# Side-chain changes in a nanobody modelled against YxiS

The target was YxiS, a small protein from Bacillales. Its site for the nanobody was largely helical, with a hydrophobic surface bordered by charged residues and a loop.

Target sequence: MEEHNDKEKQIIESFKQDENMMALVFAQWCINHDLSPEELYTEAYGDASNPVLHEAIALTVPKEEAGEIDTQTLLGVLAMFGNDALAEVVTKHQPKRKDR

Starting nanobody sequence: EVQLVESGGGVVQPGGSLRLSCAASGFTFSIYAMYWYRQAAGIERELIAAIDRGGNTYYVDSVKGRFTISRDNSENTMYLQMNSLRAEDTGLYYCARLELGRSPRGRGFIVDLSWGQGTLVTVSS

Here is the predicted structure of the unmutated complex.
């Protein structure tokens, strides 16, 4: 019976699921680029009430703490799980220059 | 503890083929999506192909139709079959997985990539 560290372990194991990991990668990419995950999700699917998305948003970190998530990695993750509409929205919003 | 070891690189003529392998250890390979990246001289690493735990795949346009990613979960190994190789495919090829790290502040998770050491592919006459 693993009661004590169970919440943290359960969160980690939940986010190792493909869909939860995808949502976190997407949400963190948005934060890193000063975009709203809810706005982009709504643009792709018509609403952002998905509890997986909201759970992922809650687990993001400020961009100053985050590792880099290159846009091509996010696009690959989204396409791999059939999220082509969201991938198209990401492509439309990606930054033009990274050096500025 | 986590180890990703690429192999199968070499020198090949344009139009040739190579099969790369990524041997994984130190984690439950079967539940992770896996990625191939490459790095040409003077360029940042770029994603070229991905495969999820169920076998769904993604390829960037420059390799689509020429490269095939696959995995064998019973052998903890991912593969990249590279056909119709071109000079621009020359570079160091890495396998990678996404992982969660703990925030230094302890309130969230950092998404990052774990990398292998790479295997060199040279396409030249």
């Amino acid at each position: 019976m693993e009661e004590h560290n169970d919440k943290e372990k359960q969160i980690i194991e939940s986010f190792k699921q493909d869909e939860n990991m995808m949502a976190l990668v997407f949400a963190q990419w948005c934060i890193n680029h000063d975009l709203s995950p809810e706005e982009l999700y709504t643009e792709a699917y018509g609403d952002a009430s998905n509890p997986v998305l909201h759970e992922a948003i809650a687990l993001t970190v400020p961009k100053e703490e985050a590792g880099e998530i290159d846009t091509q990695t996010l696009l690959g993750v989204l396409a791999m799980f059939g999220n082509d509409a969201l991938a198209e929205v990401v492509t439309k919003h990606q930054p033009k220059r990274k050096d500025r | 503890e986590v180890q990703l070891v690429e192999s199968g690189g070499g020198v090949v003529q344009p139009g040739g083929s190579l099969r790369l392998s990524c041997a994984a250890s130190g984690f439950t390979f079967s539940i992770y999506a896996m990625y191939w990246y490459r790095q040409a001289a003077g360029i940042e690493r770029e994603l070229i192909a991905a495969i999820d735990r169920g076998g769904n795949t993604y390829y960037v346009d420059s390799v689509k139709g020429r490269f095939t990613i696959s995995r064998d979960n019973s052998e903890n190994t991912m593969y990249l079959q590279m056909n119709s190789l071109r000079a621009e495919d020359t570079g160091l090829y890495y396998c990678a997985r996404l992982e969660l790290g703990r925030s230094p502040r302890g309130r969230g998770f950092i998404v990052d990539l774990s990398w292998g050491q790479g295997t060199l592919v040279t396409v030249s006459s």

All structures and effects on binding described here were computed by a predictive model, and none was measured in a laboratory. Residues are numbered sequentially along each chain, without an antibody numbering scheme.

The hydrophobic surface included target M21, L24, V25, V77, M80 and F81. Target K16, Q17 and D18 faced the nanobody's first two binding loops, CDR1 and CDR2, while target L59 to E65 lay along the third, CDR3. Each step made one change to the best design so far, called the reference.

## CDR3 at the helical face and the adjoining loop

In step 1, predicted affinity of the L98F variant rose sharply relative to the starting design. Leucine at this CDR3 position had contacted target M21, whereas phenylalanine also reached V25, T73 and V77. The larger, flat ring probably filled hydrophobic space between the target helices. Binder R53 also gained a backbone hydrogen bond to target D18, and binder V111 met target Q28. This variant became the reference.

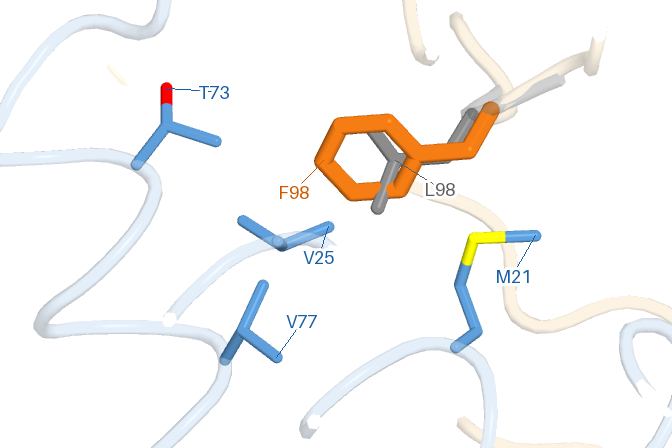
L98F beside target M21, V25, T73 and V77, with the old side chain in gray, the new one in orange and target residues in blue. Dashes in these pictures mark polar contacts in a single prediction; a bond that most other predictions lack is treated as absent in the text.

In step 2, the F98T variant was predicted to be a far worse binder than the reference. It could not be placed reliably on the target, so no new contacts could be assigned. Threonine is short and partly polar, and presumably could not cover the surface that the ring had occupied. F98 was retained.

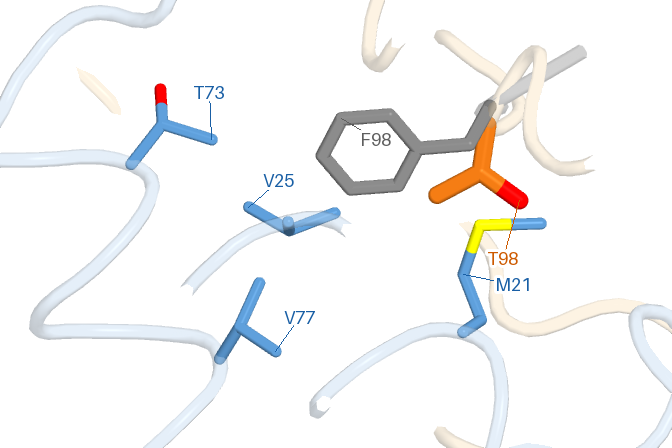
F98T superimposed on the reference pose, with target M21, V25, T73 and V77.

V111N, in step 3, made the binder markedly inferior in modelled binding. Valine in CDR3 had rested against target L24 and Q28, but the variant had no dependable binding pose. A plausible cause was the cost of burying a polar amide beside a leucine, which offers it no side-chain hydrogen bond. The change was dropped.

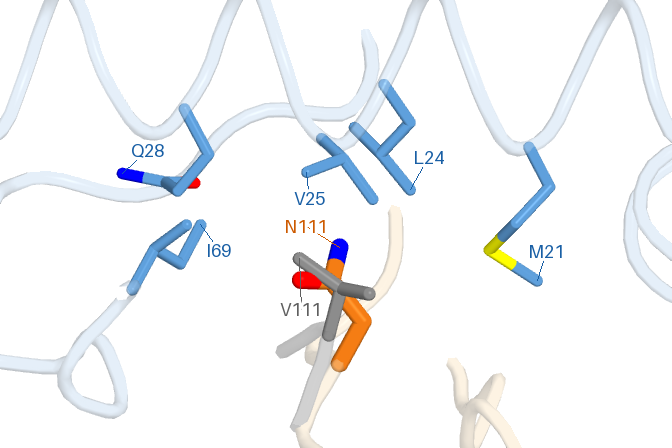
V111N superimposed on the reference pose, with target M21, L24, V25, Q28 and I69.

In step 4, I110W was predicted to leave the nanobody binding much less tightly. Both side chains at this CDR3 position lay against target V61. Elsewhere, binder L100 lost target M21, while binder A33 gained a backbone hydrogen bond to target D18. The bulky indole may have disturbed CDR3, although these contacts did not account for so large a loss. I110 stayed.

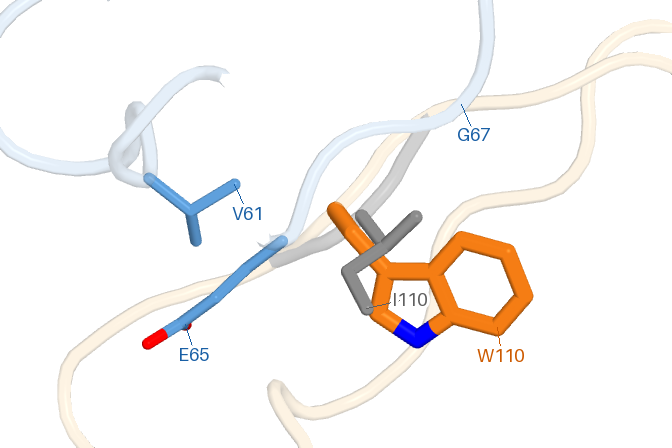
I110W near target V61, E65 and G67.

## CDR1, CDR2 and the helical face

For the D52N variant of step 5, the modelled interface bound better. Aspartate in CDR2 had touched target M80 and F81 while holding its negative charge close to target D18. Asparagine, similar in size but neutral, kept that packing and hydrogen-bonded to the backbone of target M80. Relief of repulsion and the new bond apparently outweighed losses in CDR3: the salt bridge from binder R105 to target E65, and the packing of binder R102 and F109 against target E8 and I11, respectively. D52N was carried forward with L98F.

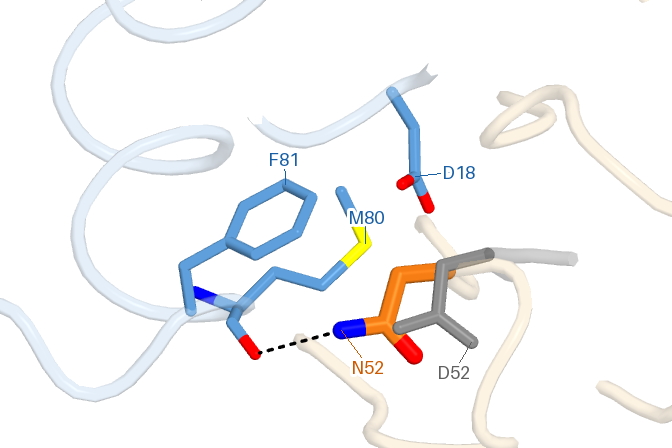
D52N with target D18, M80 and F81.

Under F98M, in step 6, predicted affinity went down. Methionine still reached target M21 and V25 but gave up T73 and V77, and binder V111 lost target Q28. Hydrophobicity alone therefore seemed insufficient, since a slender, flexible chain covered less of this surface than a ring. The reference kept F98.

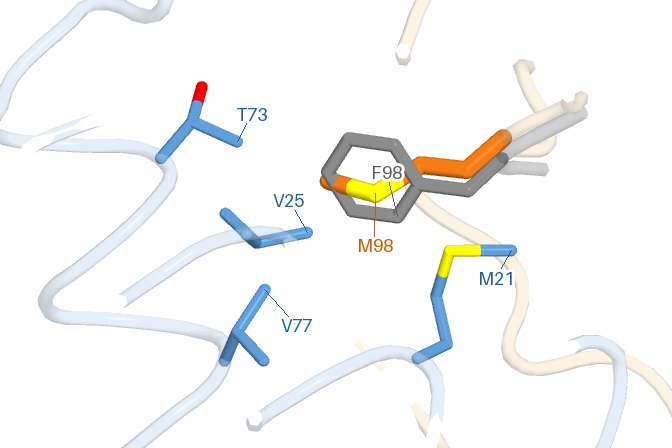
F98M among target M21, V25, T73 and V77.

In step 7, computed affinity of the Y35L variant fell steeply. The CDR1 tyrosine had lain against target V77 and M80, whereas leucine made no consistent contact and the nanobody shifted. Binder A33, L47 and R53 picked up target M80, Q72 and S14, respectively, but binder Y32 lost target K16, and R53 lost its hold on target D18. The tyrosine's reach probably helped set the binding orientation, and Y35 was retained.

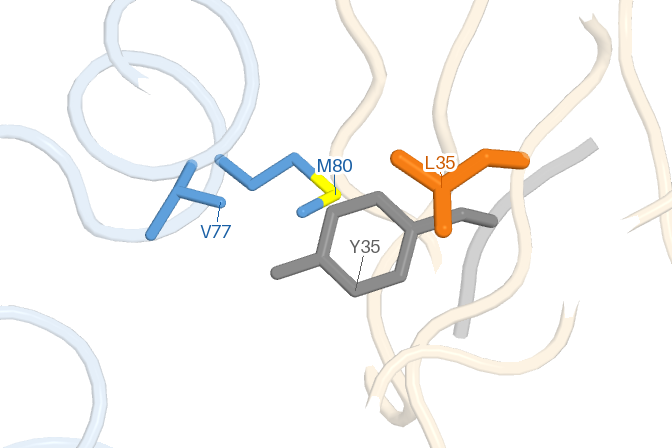
Y35L beside target V77 and M80.

In step 8, the I31F variant was predicted to be about as good a binder as the reference. The backbone of I31 in CDR1 had hydrogen-bonded to that of target D18, while phenylalanine instead leaned against target K16. One interaction may have offset the other. The change was not adopted.

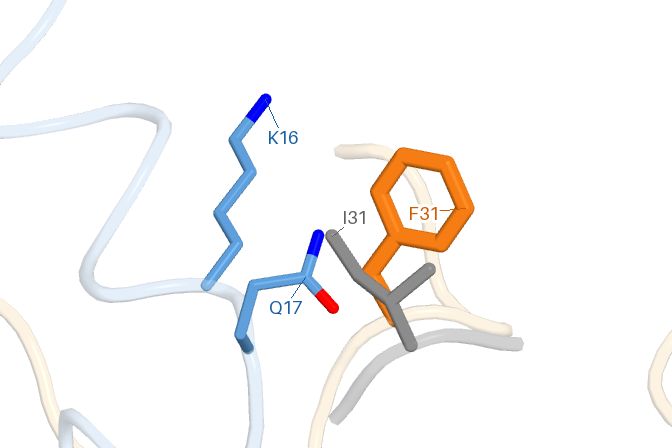
I31F beside target K16 and Q17.

V111M, in step 9, made the binder inferior in predicted binding. Methionine kept target L24 but exchanged Q28 for V25. Binder N56 gained a hydrogen bond to the backbone of target M80, and binder F109 regained target I11. However, binder R53 lost its backbone bond to target D18, and binder L100 lost target M21. Taken with V111N, this suggested a space suited to a side chain both compact and nonpolar. V111 stayed.

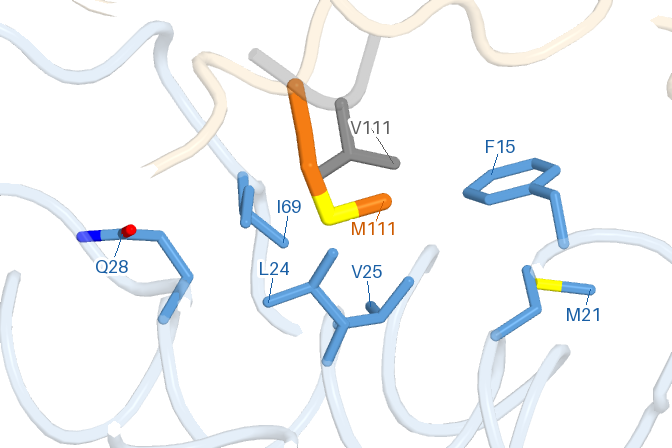
V111M with target F15, M21, L24, V25, Q28 and I69.

## The acidic edges at target E65 and D18

In step 10, S103Y left the nanobody binding about as tightly in the model. Tyrosine preserved the hydrogen bond from this CDR3 position to target E65 and added packing against target V61, P62 and E65. Binder R105 also recovered its salt bridge to E65. The contacts did not explain why these additions brought no benefit, and the reference was unchanged.

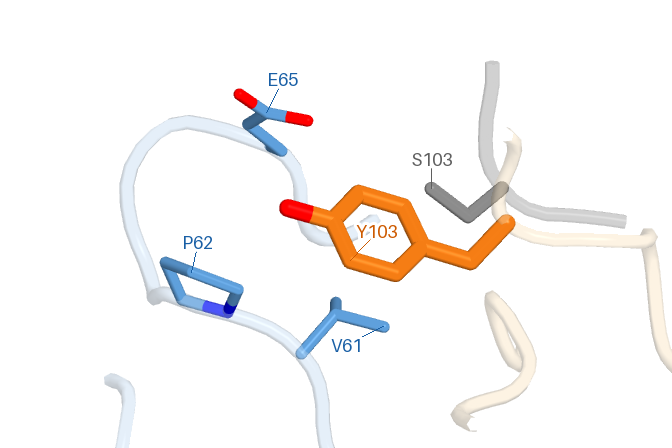
S103Y near target V61, P62 and E65.

For the R53S variant of step 11, the interface was predicted to bind better. Arginine in CDR2 had rested against target D18 and formed a backbone hydrogen bond to it. Serine kept the backbone bond and added one through its hydroxyl. Although a positive charge might seem the natural partner for aspartate, a short donor probably fitted the geometry better and had less flexibility to lose. R53S joined L98F and D52N in the reference.

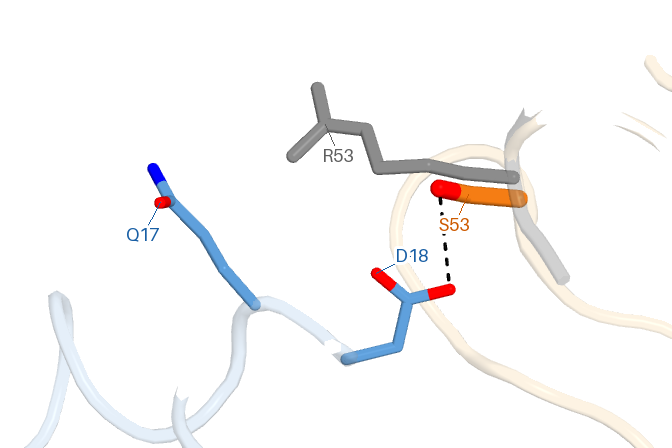
R53S beside target Q17 and D18.

Under R107V, in step 12, computed affinity held roughly steady. This CDR3 arginine had formed a salt bridge with target E65 in the starting design, but in the current reference it only grazed target V61, as did valine. The position seemed to contribute little by then, and R107 was left in place.

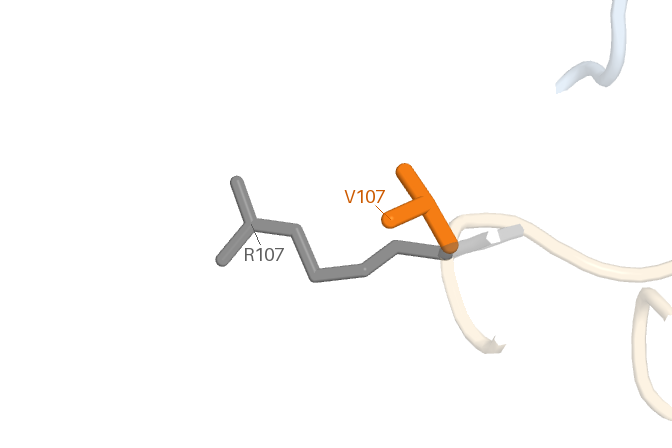
R107V, with no target residue near enough to be drawn.

In step 13, predicted affinity of the S53E variant fell relative to the reference. Glutamate kept the backbone bond to target D18 but replaced the hydroxyl's bond with packing that brought like charges together, a likely source of repulsion. Binder I31 also lost its backbone bond to D18. Binder F98 regained target V77, a contact that had lapsed in the reference. The change was discarded.

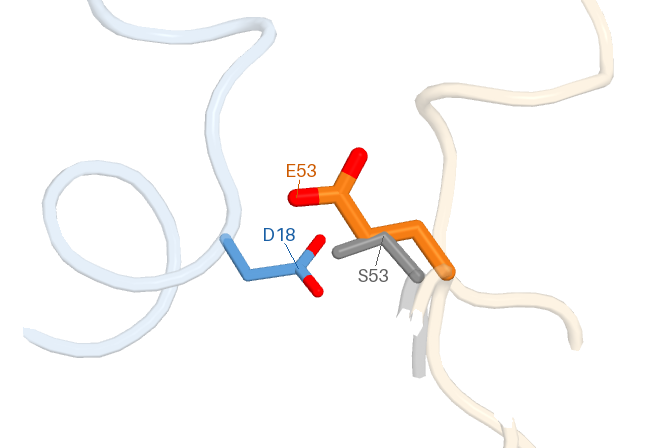
S53E beside target D18.

## The helical face and the target K16 to D18 segment

In step 14, the F98I variant was modelled as a much poorer binder. Isoleucine contacted target M21 and V25 but missed T73. Binder V111 traded target Q28 for I69, binder L100 gained target L24, and binder I31 lost its backbone bond to target D18. Like threonine, isoleucine branches close to the backbone and probably lacked the reach and shape of the ring. F98 remained.

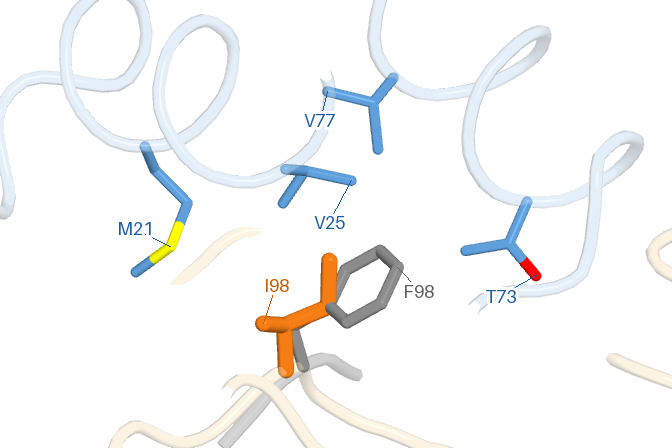
F98I among target M21, V25, T73 and V77.

I31P, in step 15, gave a binder expected to be inferior to the reference. Isoleucine had touched target K16 and Q17 and shared a backbone hydrogen bond with D18, whereas proline kept only K16. Binder R102 and F109 regained packing against target E8 and I11, respectively. Because I31F had also lacked the backbone bond without an evident penalty, proline's restriction of the CDR1 backbone was the likelier cause. I31 was kept.

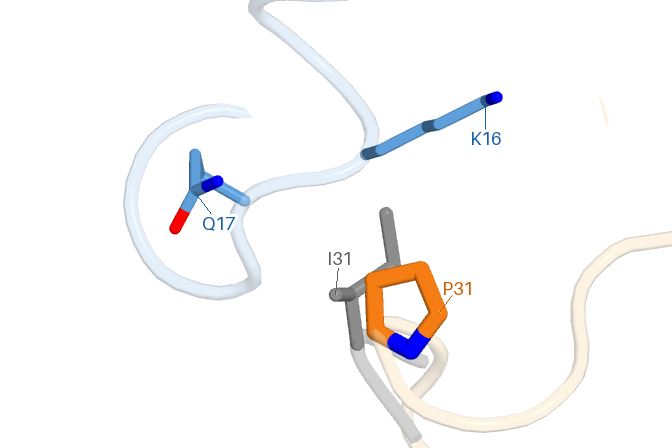
I31P beside target K16 and Q17.

In step 16, Y32P was predicted to leave the nanobody binding less tightly. Tyrosine had packed against target K16, while proline only brushed K16 and D18. Neighbouring binder I31 lost its contacts with both of those residues, although binder A33 gained a backbone bond to D18. Proline probably reshaped CDR1 as well as removing a broad packing surface, and the change was not kept.

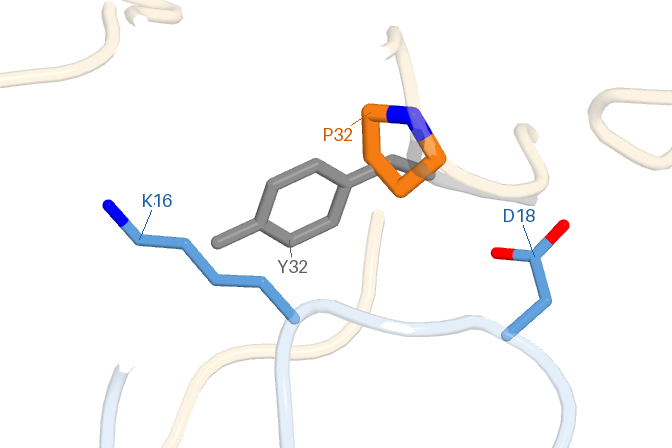
Y32P beside target K16 and D18.

For the S53Y variant of step 17, the computed interface bound worse. Tyrosine retained the backbone bond to target D18 but not the side-chain bond, presumably because its hydroxyl sat too far out. Binder I31 lost its backbone bond to D18 as binder A33 gained one, and binder F98 again reached target V77. Serine stayed in the reference.

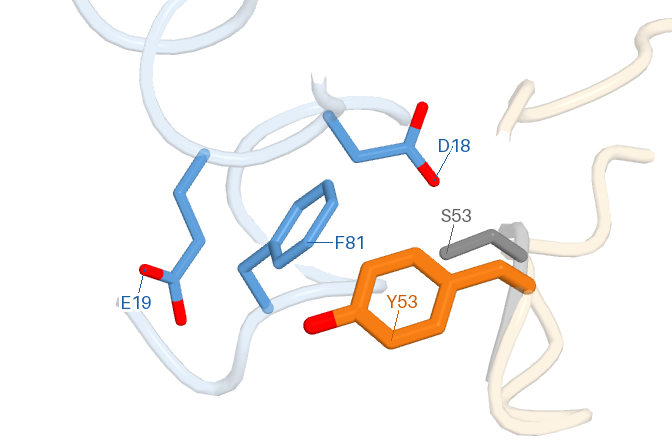
S53Y with target D18, E19 and F81.

## The two ends of CDR3

Under D112E, in step 18, predicted affinity stayed about level. Aspartate had made only glancing contact with target G67 and E68, and glutamate did the same with G67. Lengthening a peripheral side chain without altering its charge apparently mattered little. The change was not carried forward.

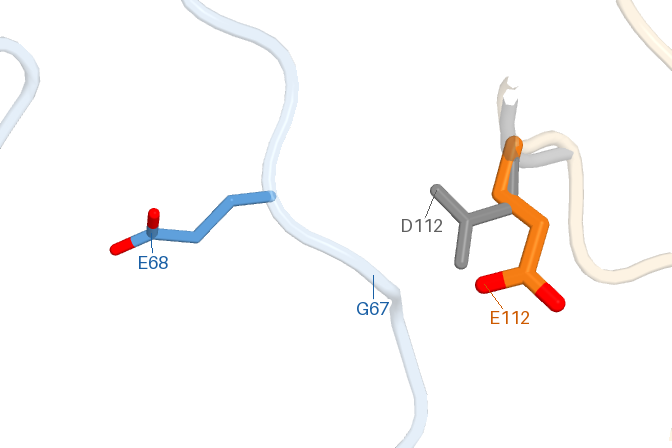
D112E near target G67 and E68.

In step 19, modelled affinity of the F98W variant remained close to that of the reference. Tryptophan contacted target M21, V25 and T73, just as phenylalanine did. The site thus appeared to accept a larger aromatic ring without rewarding the extra bulk, and F98 was retained.

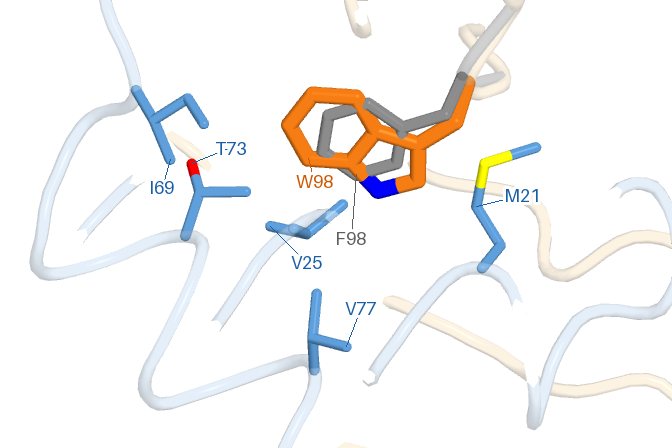
F98W with target M21, V25, I69, T73 and V77.

## The whole interface

The best design combined L98F, D52N and R53S. It was predicted to bind far better than the starting nanobody, and its interface was modelled with confidence.

Final nanobody sequence: EVQLVESGGGVVQPGGSLRLSCAASGFTFSIYAMYWYRQAAGIERELIAAINSGGNTYYVDSVKGRFTISRDNSENTMYLQMNSLRAEDTGLYYCARFELGRSPRGRGFIVDLSWGQGTLVTVSS

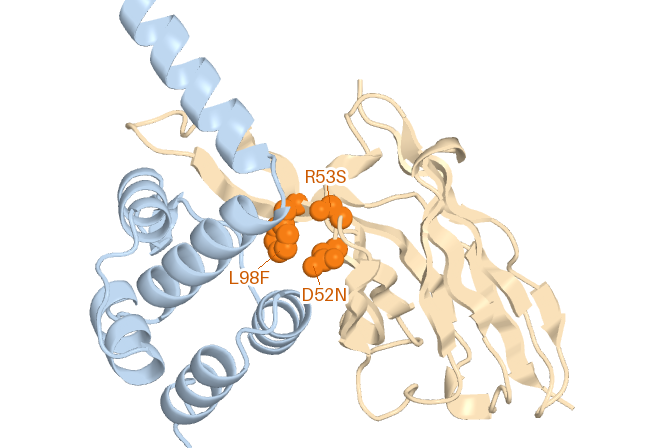
The final complex, with YxiS in pale blue, the nanobody in pale orange and the changed side chains F98, N52 and S53 as orange spheres.

On the hydrophobic face of YxiS, the predictions favored aromatic side chains. Binder position 98 did best with phenylalanine or tryptophan against target M21, V25 and T73, and position 35 with tyrosine over target V77 and M80. Nearby, they favored nonpolar residues of modest size: valine at binder 111 against target L24 and Q28, and isoleucine at binder 110 against target V61.

Around target D18, the predictions favored small, neutral hydrogen-bonding residues, namely asparagine at binder 52 and serine at 53, supported by binder Y32 against target K16. Binder 31 accepted isoleucine or phenylalanine, and positions 103, 107 and 112 tolerated the one alternative tried at each. The predictions disfavored negative charge near target D18 and, in the binder, long side chains at 53, proline at 31 or 32, the non-aromatic residues tried at 35 and 98, tryptophan at 110, and a polar or longer side chain at 111.